Q: How can a small protein grip a site that mixes greasy side chains, acidic groups and the edge of a strand? It has to cover the nonpolar parts without leaving polar groups buried and unpaired. The target here is the bacterial ribonuclease VapC, and the design is an 83-residue minibinder.

Target: MIVVDANAAIAIALGTVYGDGLKQLRLEDERIAAPSLLCAEVSHAMTKYVRGGYLTAVEALDCGRDAISLVDDMRDDEDLWAEALTESVRLEHSSYDLFYLVLARREGATLFTVDRKLQDLCARNGVNCIWLEREF

Starting binder: SKQDKELEEFVEDLKKELKRKYKKKGYIAQIGINIKSYLFVIRMRKPGGQWHNFLFLTPKTYSLEEIKKKARETVDKFYRHIQ

Here is the predicted structure of the unmutated complex.
Amino acid sequence: MIVVDANAAIAIALGTVYGDGLKQLRLEDERIAAPSLLCAEVSHAMTKYVRGGYLTAVEALDCGRDAISLVDDMRDDEDLWAEALTESVRLEHSSYDLFYLVLARREGATLFTVDRKLQDLCARNGVNCIWLEREF
Amino acid sequence: SKQDKELEEFVEDLKKELKRKYKKKGYIAQIGINIKSYLFVIRMRKPGGQWHNFLFLTPKTYSLEEIKKKARETVDKFYRHIQ
């Protein structure tokens, strides 16, 4: 099972270099899950793509729809918020990120994120996460 | 292209080398490349364990020897990361 965050889902939907790599890491018909928070975060991220001049409003809507449609198993935030809060305080990290980390931990899933800080947090806490190495 | 063929051949040789190296450490290792972007896709697990996944890019300005060296170093870093 894979848990995807908003930026990873968008990268896959846009077909970026990292998005294509994330597709190649998916084994067989491995299920993709996310917290319902994903919808809000994708919507917000798409406004930045429009404001930055990278996409039109129509293209952003299509990209957002494609990103959200990757998810086979949407988990209700109501089931996650208390543990995400507790871990956010304990780990001194954004509670939004902890929705994804907590879901990945509960399911024994691999967290797909392009955020190095979240990758490092997963590593320090024994949560299975993709690791992205860059040579820039 | 000729460079693409040479890179695919090196990736096949590297795949065998890394499989042997990490088998001695009790791991199953797999490696692939997206040749369009020089993106490497690597996975490791213990038998019966979960896959650990990582990606890395090499600049297209790298020689094949630089790519091979970087791949070994990156896989070793990832191996230590999942310990």

A: Each candidate carries substitutions in the binder and is compared with the current lead, the best design up to that point. All structures and outcomes are computed, so the rankings reflect predictions and not measured affinities.

Q: What do R43V and P59R do to the starting binder?

A: The candidate ranks lower. Arg43, on the binder's second strand, rests against target Leu25 and Leu27, while Pro59 sits in a loop with no steady contact. The variant has no reliable bound pose, so its contacts are unknown.

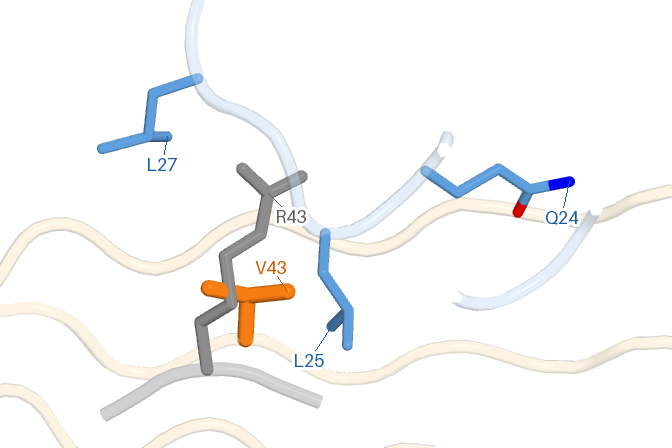
R43V near target Gln24, Leu25 and Leu27, with the old side chain gray, the new one orange and target residues blue. Throughout, dashed lines are the polar contacts of just the one model drawn; the text goes by what most predictions agree on, which may be fewer bonds.

Q: And Q50S with N53Y?

A: Predicted affinity is about the same, so the start remains the current lead. Ser50 preserves the loop's hydrogen bond to the backbone of target Gly108. On the third strand, Tyr53 keeps the contacts of Asn53, adds packing with target Thr110, Phe112 and Ile130, and hydrogen-bonds to Glu30. The extra contacts bring no net gain.

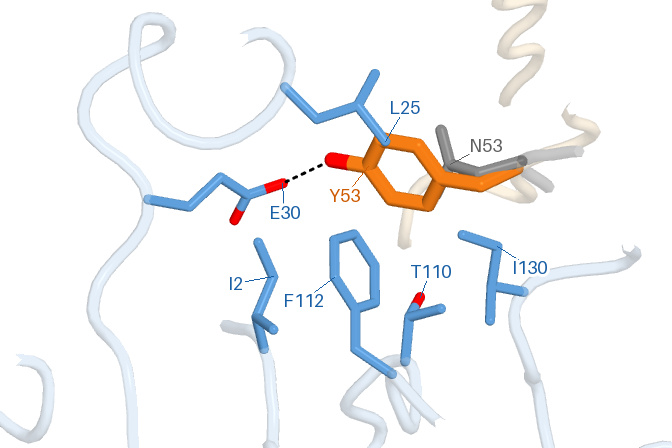
N53Y among target Leu25, Glu30, Thr110, Phe112 and Ile130.

Q: What about L55Y alone?

A: It is predicted to weaken binding. Leu55, on the third strand, nestles among target Gly21, Leu22, Leu25, Ile130 and Leu132, while its backbone pairs with Trp131 and Glu133. The variant cannot be placed confidently. Tyrosine is probably too large or too polar for this hydrophobic patch.

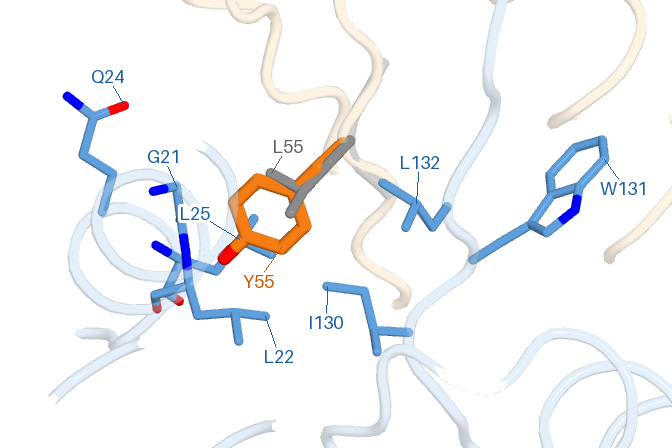
L55Y laid onto the earlier design's pose, near target Gly21, Leu22, Leu25 and Leu132.

Q: How do N34L and T58L fare?

A: This candidate ranks far higher and becomes the current lead. On the first strand, Leu34 packs against target Asp20 and Gln24, which Asn34 only grazes. On the third, Leu58 meets target Glu135, where Thr58 has no steady partner. Binder Leu57 also gains backbone hydrogen bonds to target Glu133 and Glu135. Longer strand pairing and packing on the carbon portions of polar side chains may both help, but neither substitution can take sole credit.

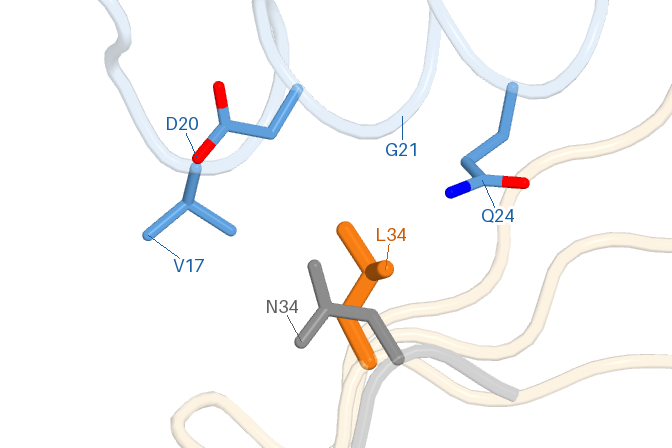
N34L beside target Val17, Asp20, Gly21 and Gln24.

Q: What follows from R43F with Y62R?

A: Predicted affinity is far lower. In the current lead, Arg43 touches target Leu25 and hydrogen-bonds to the backbone of Gln24, while loop residue Tyr62 just brushes target Glu135. Phenylalanine's side chain cannot make that hydrogen bond, but without a dependable pose the cause stays uncertain.

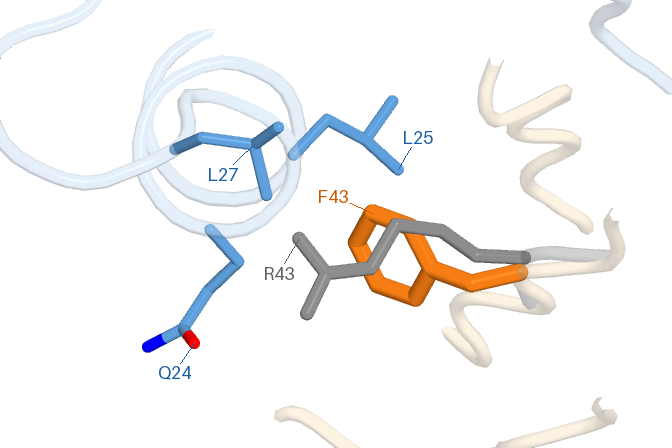
R43F laid onto the earlier design's pose, near target Gln24, Leu25 and Leu27.

Q: And L57Q with P59A?

A: The predicted effect is negative. Gln57 keeps the backbone pairing but trades leucine's packing on target Val17 and Tyr18 for a hydrogen bond to Tyr18. Ala59 bonds to the backbone of target Glu135, which proline only packs against. The new bonds may not repay the lost nonpolar contact.

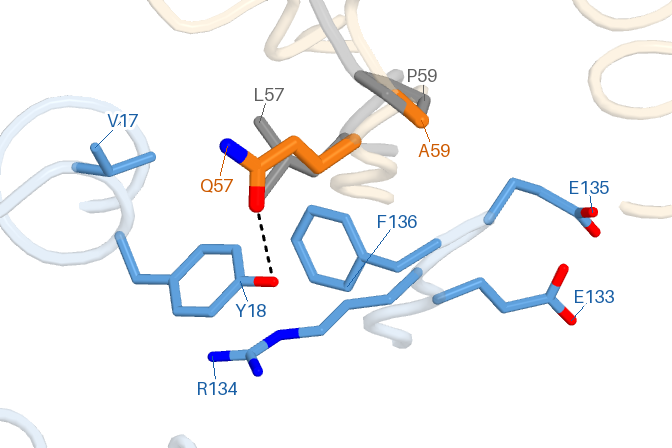
L57Q and P59A with target Val17, Tyr18, Glu133, Glu135 and Phe136.

Q: What happens with L34G and W51Y?

A: The pair ranks far lower, with no trustworthy pose. Glycine removes the side chain that covers target Asp20 and Gln24, and tyrosine shrinks the loop residue that lies on target Leu27. Either loss could matter.

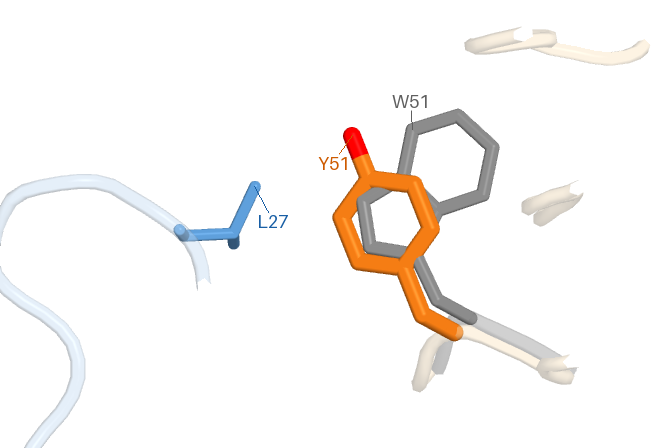
W51Y next to target Leu27.

Q: How about S37A with F56V?

A: They are predicted to weaken binding greatly. Loop position 37 touches target Val17 either way. On the third strand, Phe56 lies against target Glu133 and Glu135, but valine reaches only Glu135. Binder Gln50 also loses its hold on target Gly108 and Asn128, suggesting a disturbance that spreads along the interface.

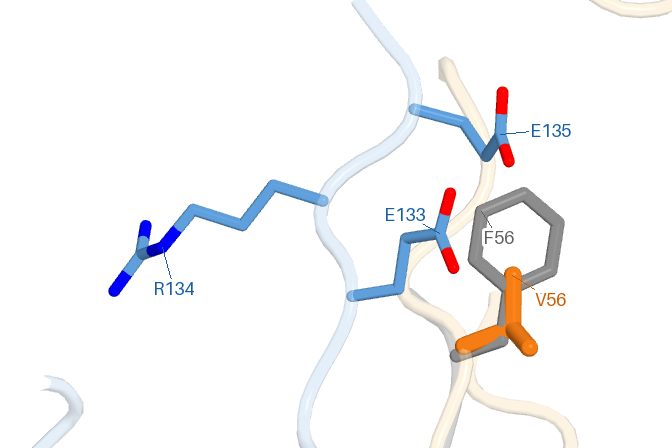
F56V beside target Glu133, Arg134 and Glu135.

Q: What do V41M and W51H do?

A: Predicted affinity is much lower, and no convincing complex emerges. Val41, on the second strand, sits against target Gln24 and Leu25, and Trp51 covers target Leu27. Methionine may crowd its spot, or the smaller, more polar histidine may cover the leucine poorly.

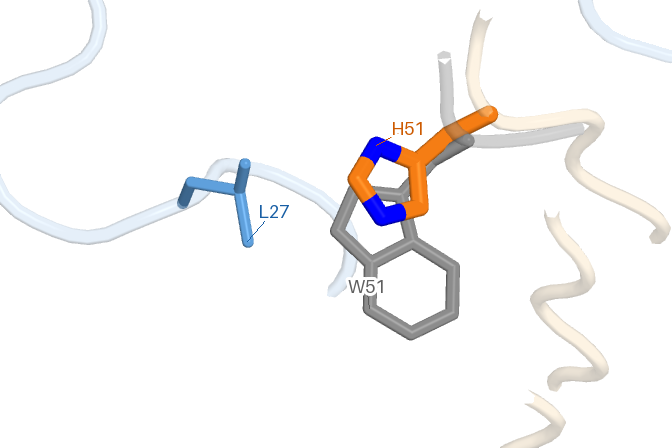
W51H next to target Leu27.

Q: And V41T with F54Y?

A: The predicted effect is strongly negative. Thr41 keeps valine's contacts and adds a hydrogen bond to target Gln24. On the third strand, Tyr54 still meets target Trp131 and also bonds to Glu133. These contacts do not explain the drop, although stripping water from the new hydroxyls could be costly.

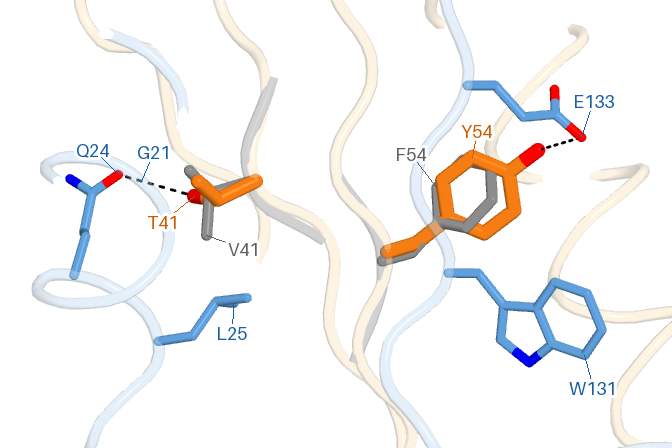
V41T and F54Y with target Gln24, Leu25, Trp131 and Glu133.

Q: Where does L39W with P59I rank?

A: Far lower. In the current lead, Leu39 on the second strand contacts target Val17 and Tyr18, and Pro59 contacts target Glu135 and Phe136. The variant's placement is uncertain. Tryptophan may be too bulky, though losing proline could also alter the loop.

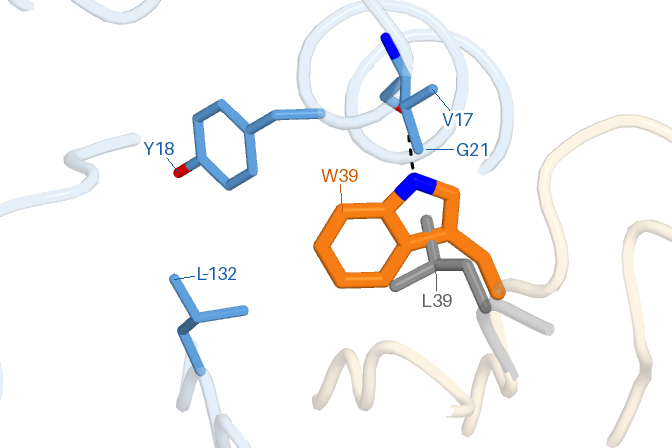
L39W near target Val17, Tyr18, Gly21 and Leu132.

Q: What if V41T comes with L55H?

A: This is predicted to weaken binding sharply, and no reliable pose results. Both substitutions put polar groups where nonpolar binder side chains meet target Leu25. Together with L55Y, that suggests the patch prefers aliphatic partners.

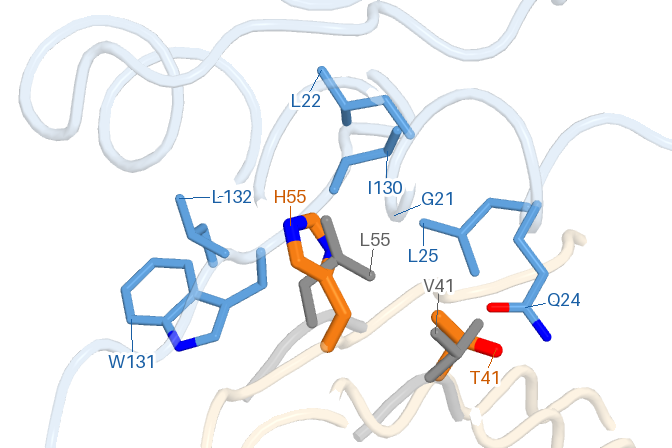
L55H and V41T among target Gly21, Leu22, Gln24, Leu25 and Leu132.

Q: What does L7V do alone?

A: It ranks higher and is carried forward in the current lead. Position 7 lies in the binder's first helix, where neither leucine nor valine steadily touches the target. Elsewhere, binder Pro59 loses contact with target Phe136. The contacts do not account for the gain, which may arise within the binder's own fold.

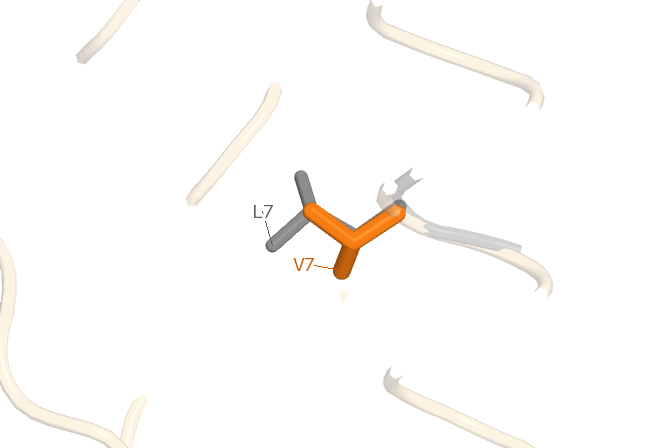
L7V, with no target residue close enough to be drawn.

Q: How do S37M and K77R compare?

A: Predicted affinity is far lower. Met37 touches target Val17, as serine does. In the second helix, Arg77 keeps lysine's salt bridge to target Glu133 but loses its packing there. Binder Leu39 also parts from target Tyr18, and Gln50 loses a hydrogen bond to target Asn128. Conserving a charge does not ensure the same fit.

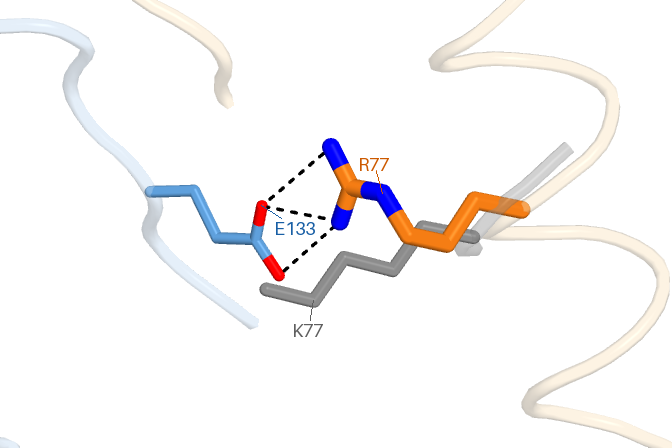
K77R beside target Glu133.

Q: And L39R with N53D?

A: The candidate ranks much lower and lacks a credible pose. Leu39 lies against target Val17 and Tyr18, and Asn53 against target Leu25 and Ile130. Both substitutions bring charge to largely nonpolar surfaces, where burying it is probably expensive.

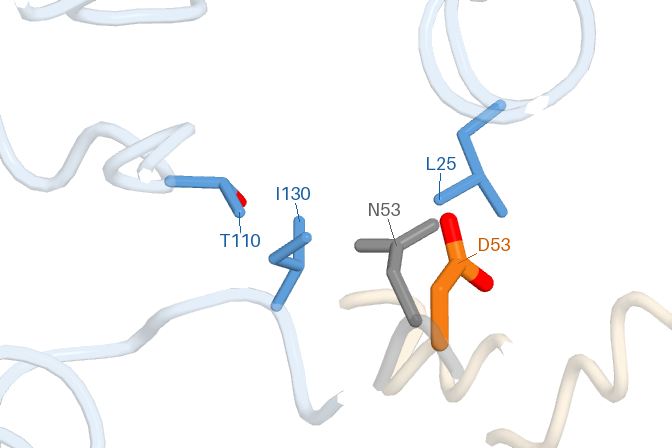
N53D laid onto the earlier design's pose, near target Leu25, Thr110 and Ile130.

Q: What about N53G with F54G?

A: The predicted effect is positive, making this the current lead. Gly53 gives up packing on target Leu25 and Ile130 but keeps the backbone bond to Trp131. Gly54 only skims that tryptophan, which Phe54 packs against. Binder His52 gains a hydrogen bond to target Asn128, and Leu58 and Pro59 reach target Phe136, although Lys70 loses its salt bridge to target Glu135. Less bulk may let the strand settle differently.

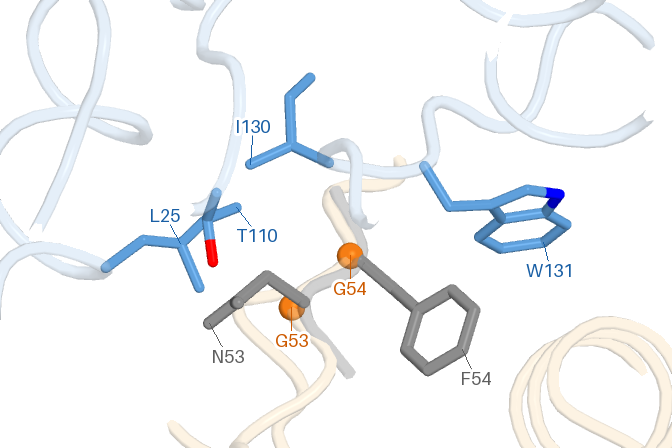
N53G and F54G with target Leu25, Thr110, Ile130 and Trp131.

Q: What comes of G54D with K77I?

A: They are predicted to weaken binding substantially. Asp54 gains a hydrogen bond to the backbone of target Glu133. Ile77 touches target Phe136 but gives up lysine's salt bridge to Glu133 and its packing on Trp131. Adding an acid while removing a positive charge near a glutamate is plausibly unfavorable.

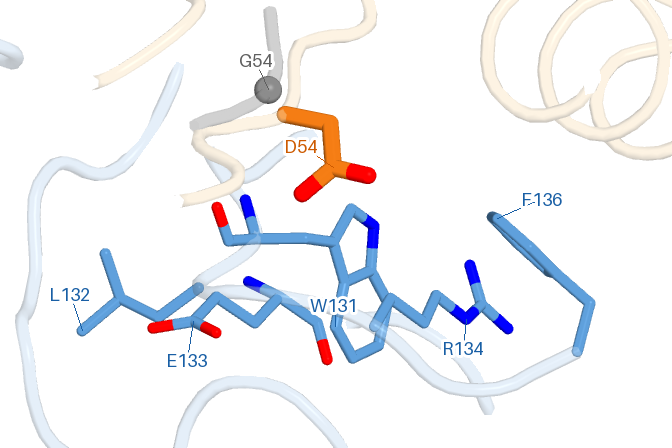
G54D near target Trp131, Leu132, Glu133 and Phe136.

Q: And K5E with L58I?

A: The ranking is essentially unchanged, and the current lead stays. Position 5, in the first helix, has no steady target contact with either charge. Ile58 loses leucine's contact with target Phe136, while binder Arg43 gains a bond to the backbone of target Gln24. That leucine contact seems dispensable here.

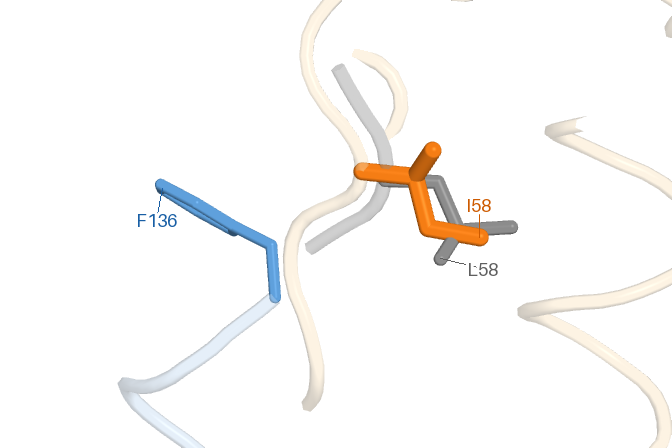
L58I near target Phe136.

Q: What does G54I do alone?

A: It ranks far lower. Isoleucine packs on target Trp131, which glycine hardly reaches, but binder Thr74 loses its own contact with that residue. Binder Gln50 also loses its bond to target Asn128, and Leu58 shifts from target Phe136 to Glu135. A branched side chain may interfere with how the strand and second helix sit around the tryptophan.

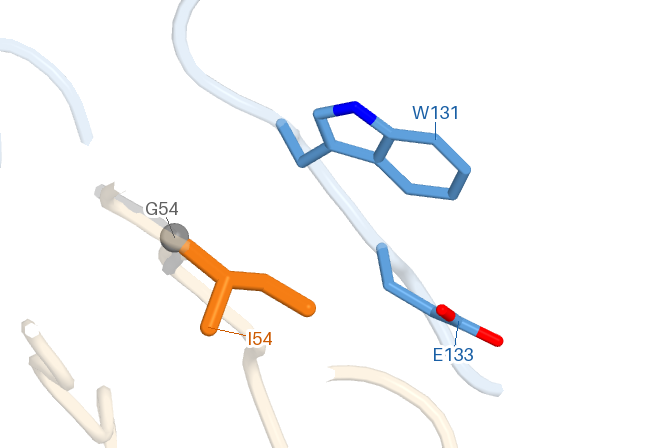
G54I beside target Trp131 and Glu133.

Q: Which design ranks highest overall?

A: The one carrying L7V, N34L, N53G, F54G and T58L. It ranks far higher than the start, and its interface is predicted with confidence.

Its sequence: SKQDKEVEEFVEDLKKELKRKYKKKGYIAQIGILIKSYLFVIRMRKPGGQWHGGLFLLPKTYSLEEIKKKARETVDKFYRHIQ

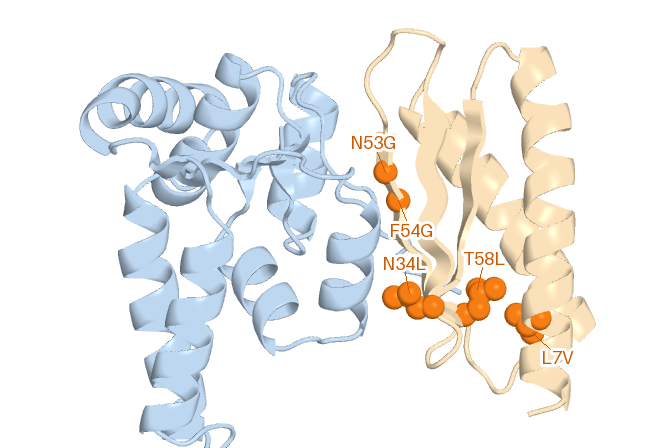
The final complex, with the target pale blue, the binder pale orange and side chains that differ from the start as orange spheres.

Q: So what does this target want from a binder?

A: The predictions favor a strand that pairs with the target's backbone, through binder Gly53 and Leu55 against target Trp131 and Glu133. Beside it, they favor moderately sized aliphatic side chains, binder Leu34, Leu39, Val41 and Leu55, over the target's helical stretch from Val17 to Leu25. Leucine also fares well at binder position 57, and leucine or isoleucine at 58. Glycines at 53 and 54 are favored as a pair, as is valine at 7, away from the interface.

Around this core, binder Arg43 and Trp51 cover target Leu25 and Leu27, while binder Gln50 and His52 hydrogen-bond to target Asn128. The binder's second helix brings Thr74, Lys77, Phe78 and His81 against target Trp131. Target Glu133 receives a positive charge from binder Lys77 and aromatic packing from Phe56.

The clearest things to avoid are tyrosine at binder position 55 and isoleucine at 54, since each lowers predicted affinity alone. Paired substitutions argue, less directly, against great bulk or charge at 39, polarity at 41 or 57, acids at 53 or 54, smaller side chains at 51 or 56, and replacing Arg43 or Lys77. Overall, the predictions favor a close nonpolar fit beside the paired strand over simply adding hydrogen bonds or bulk.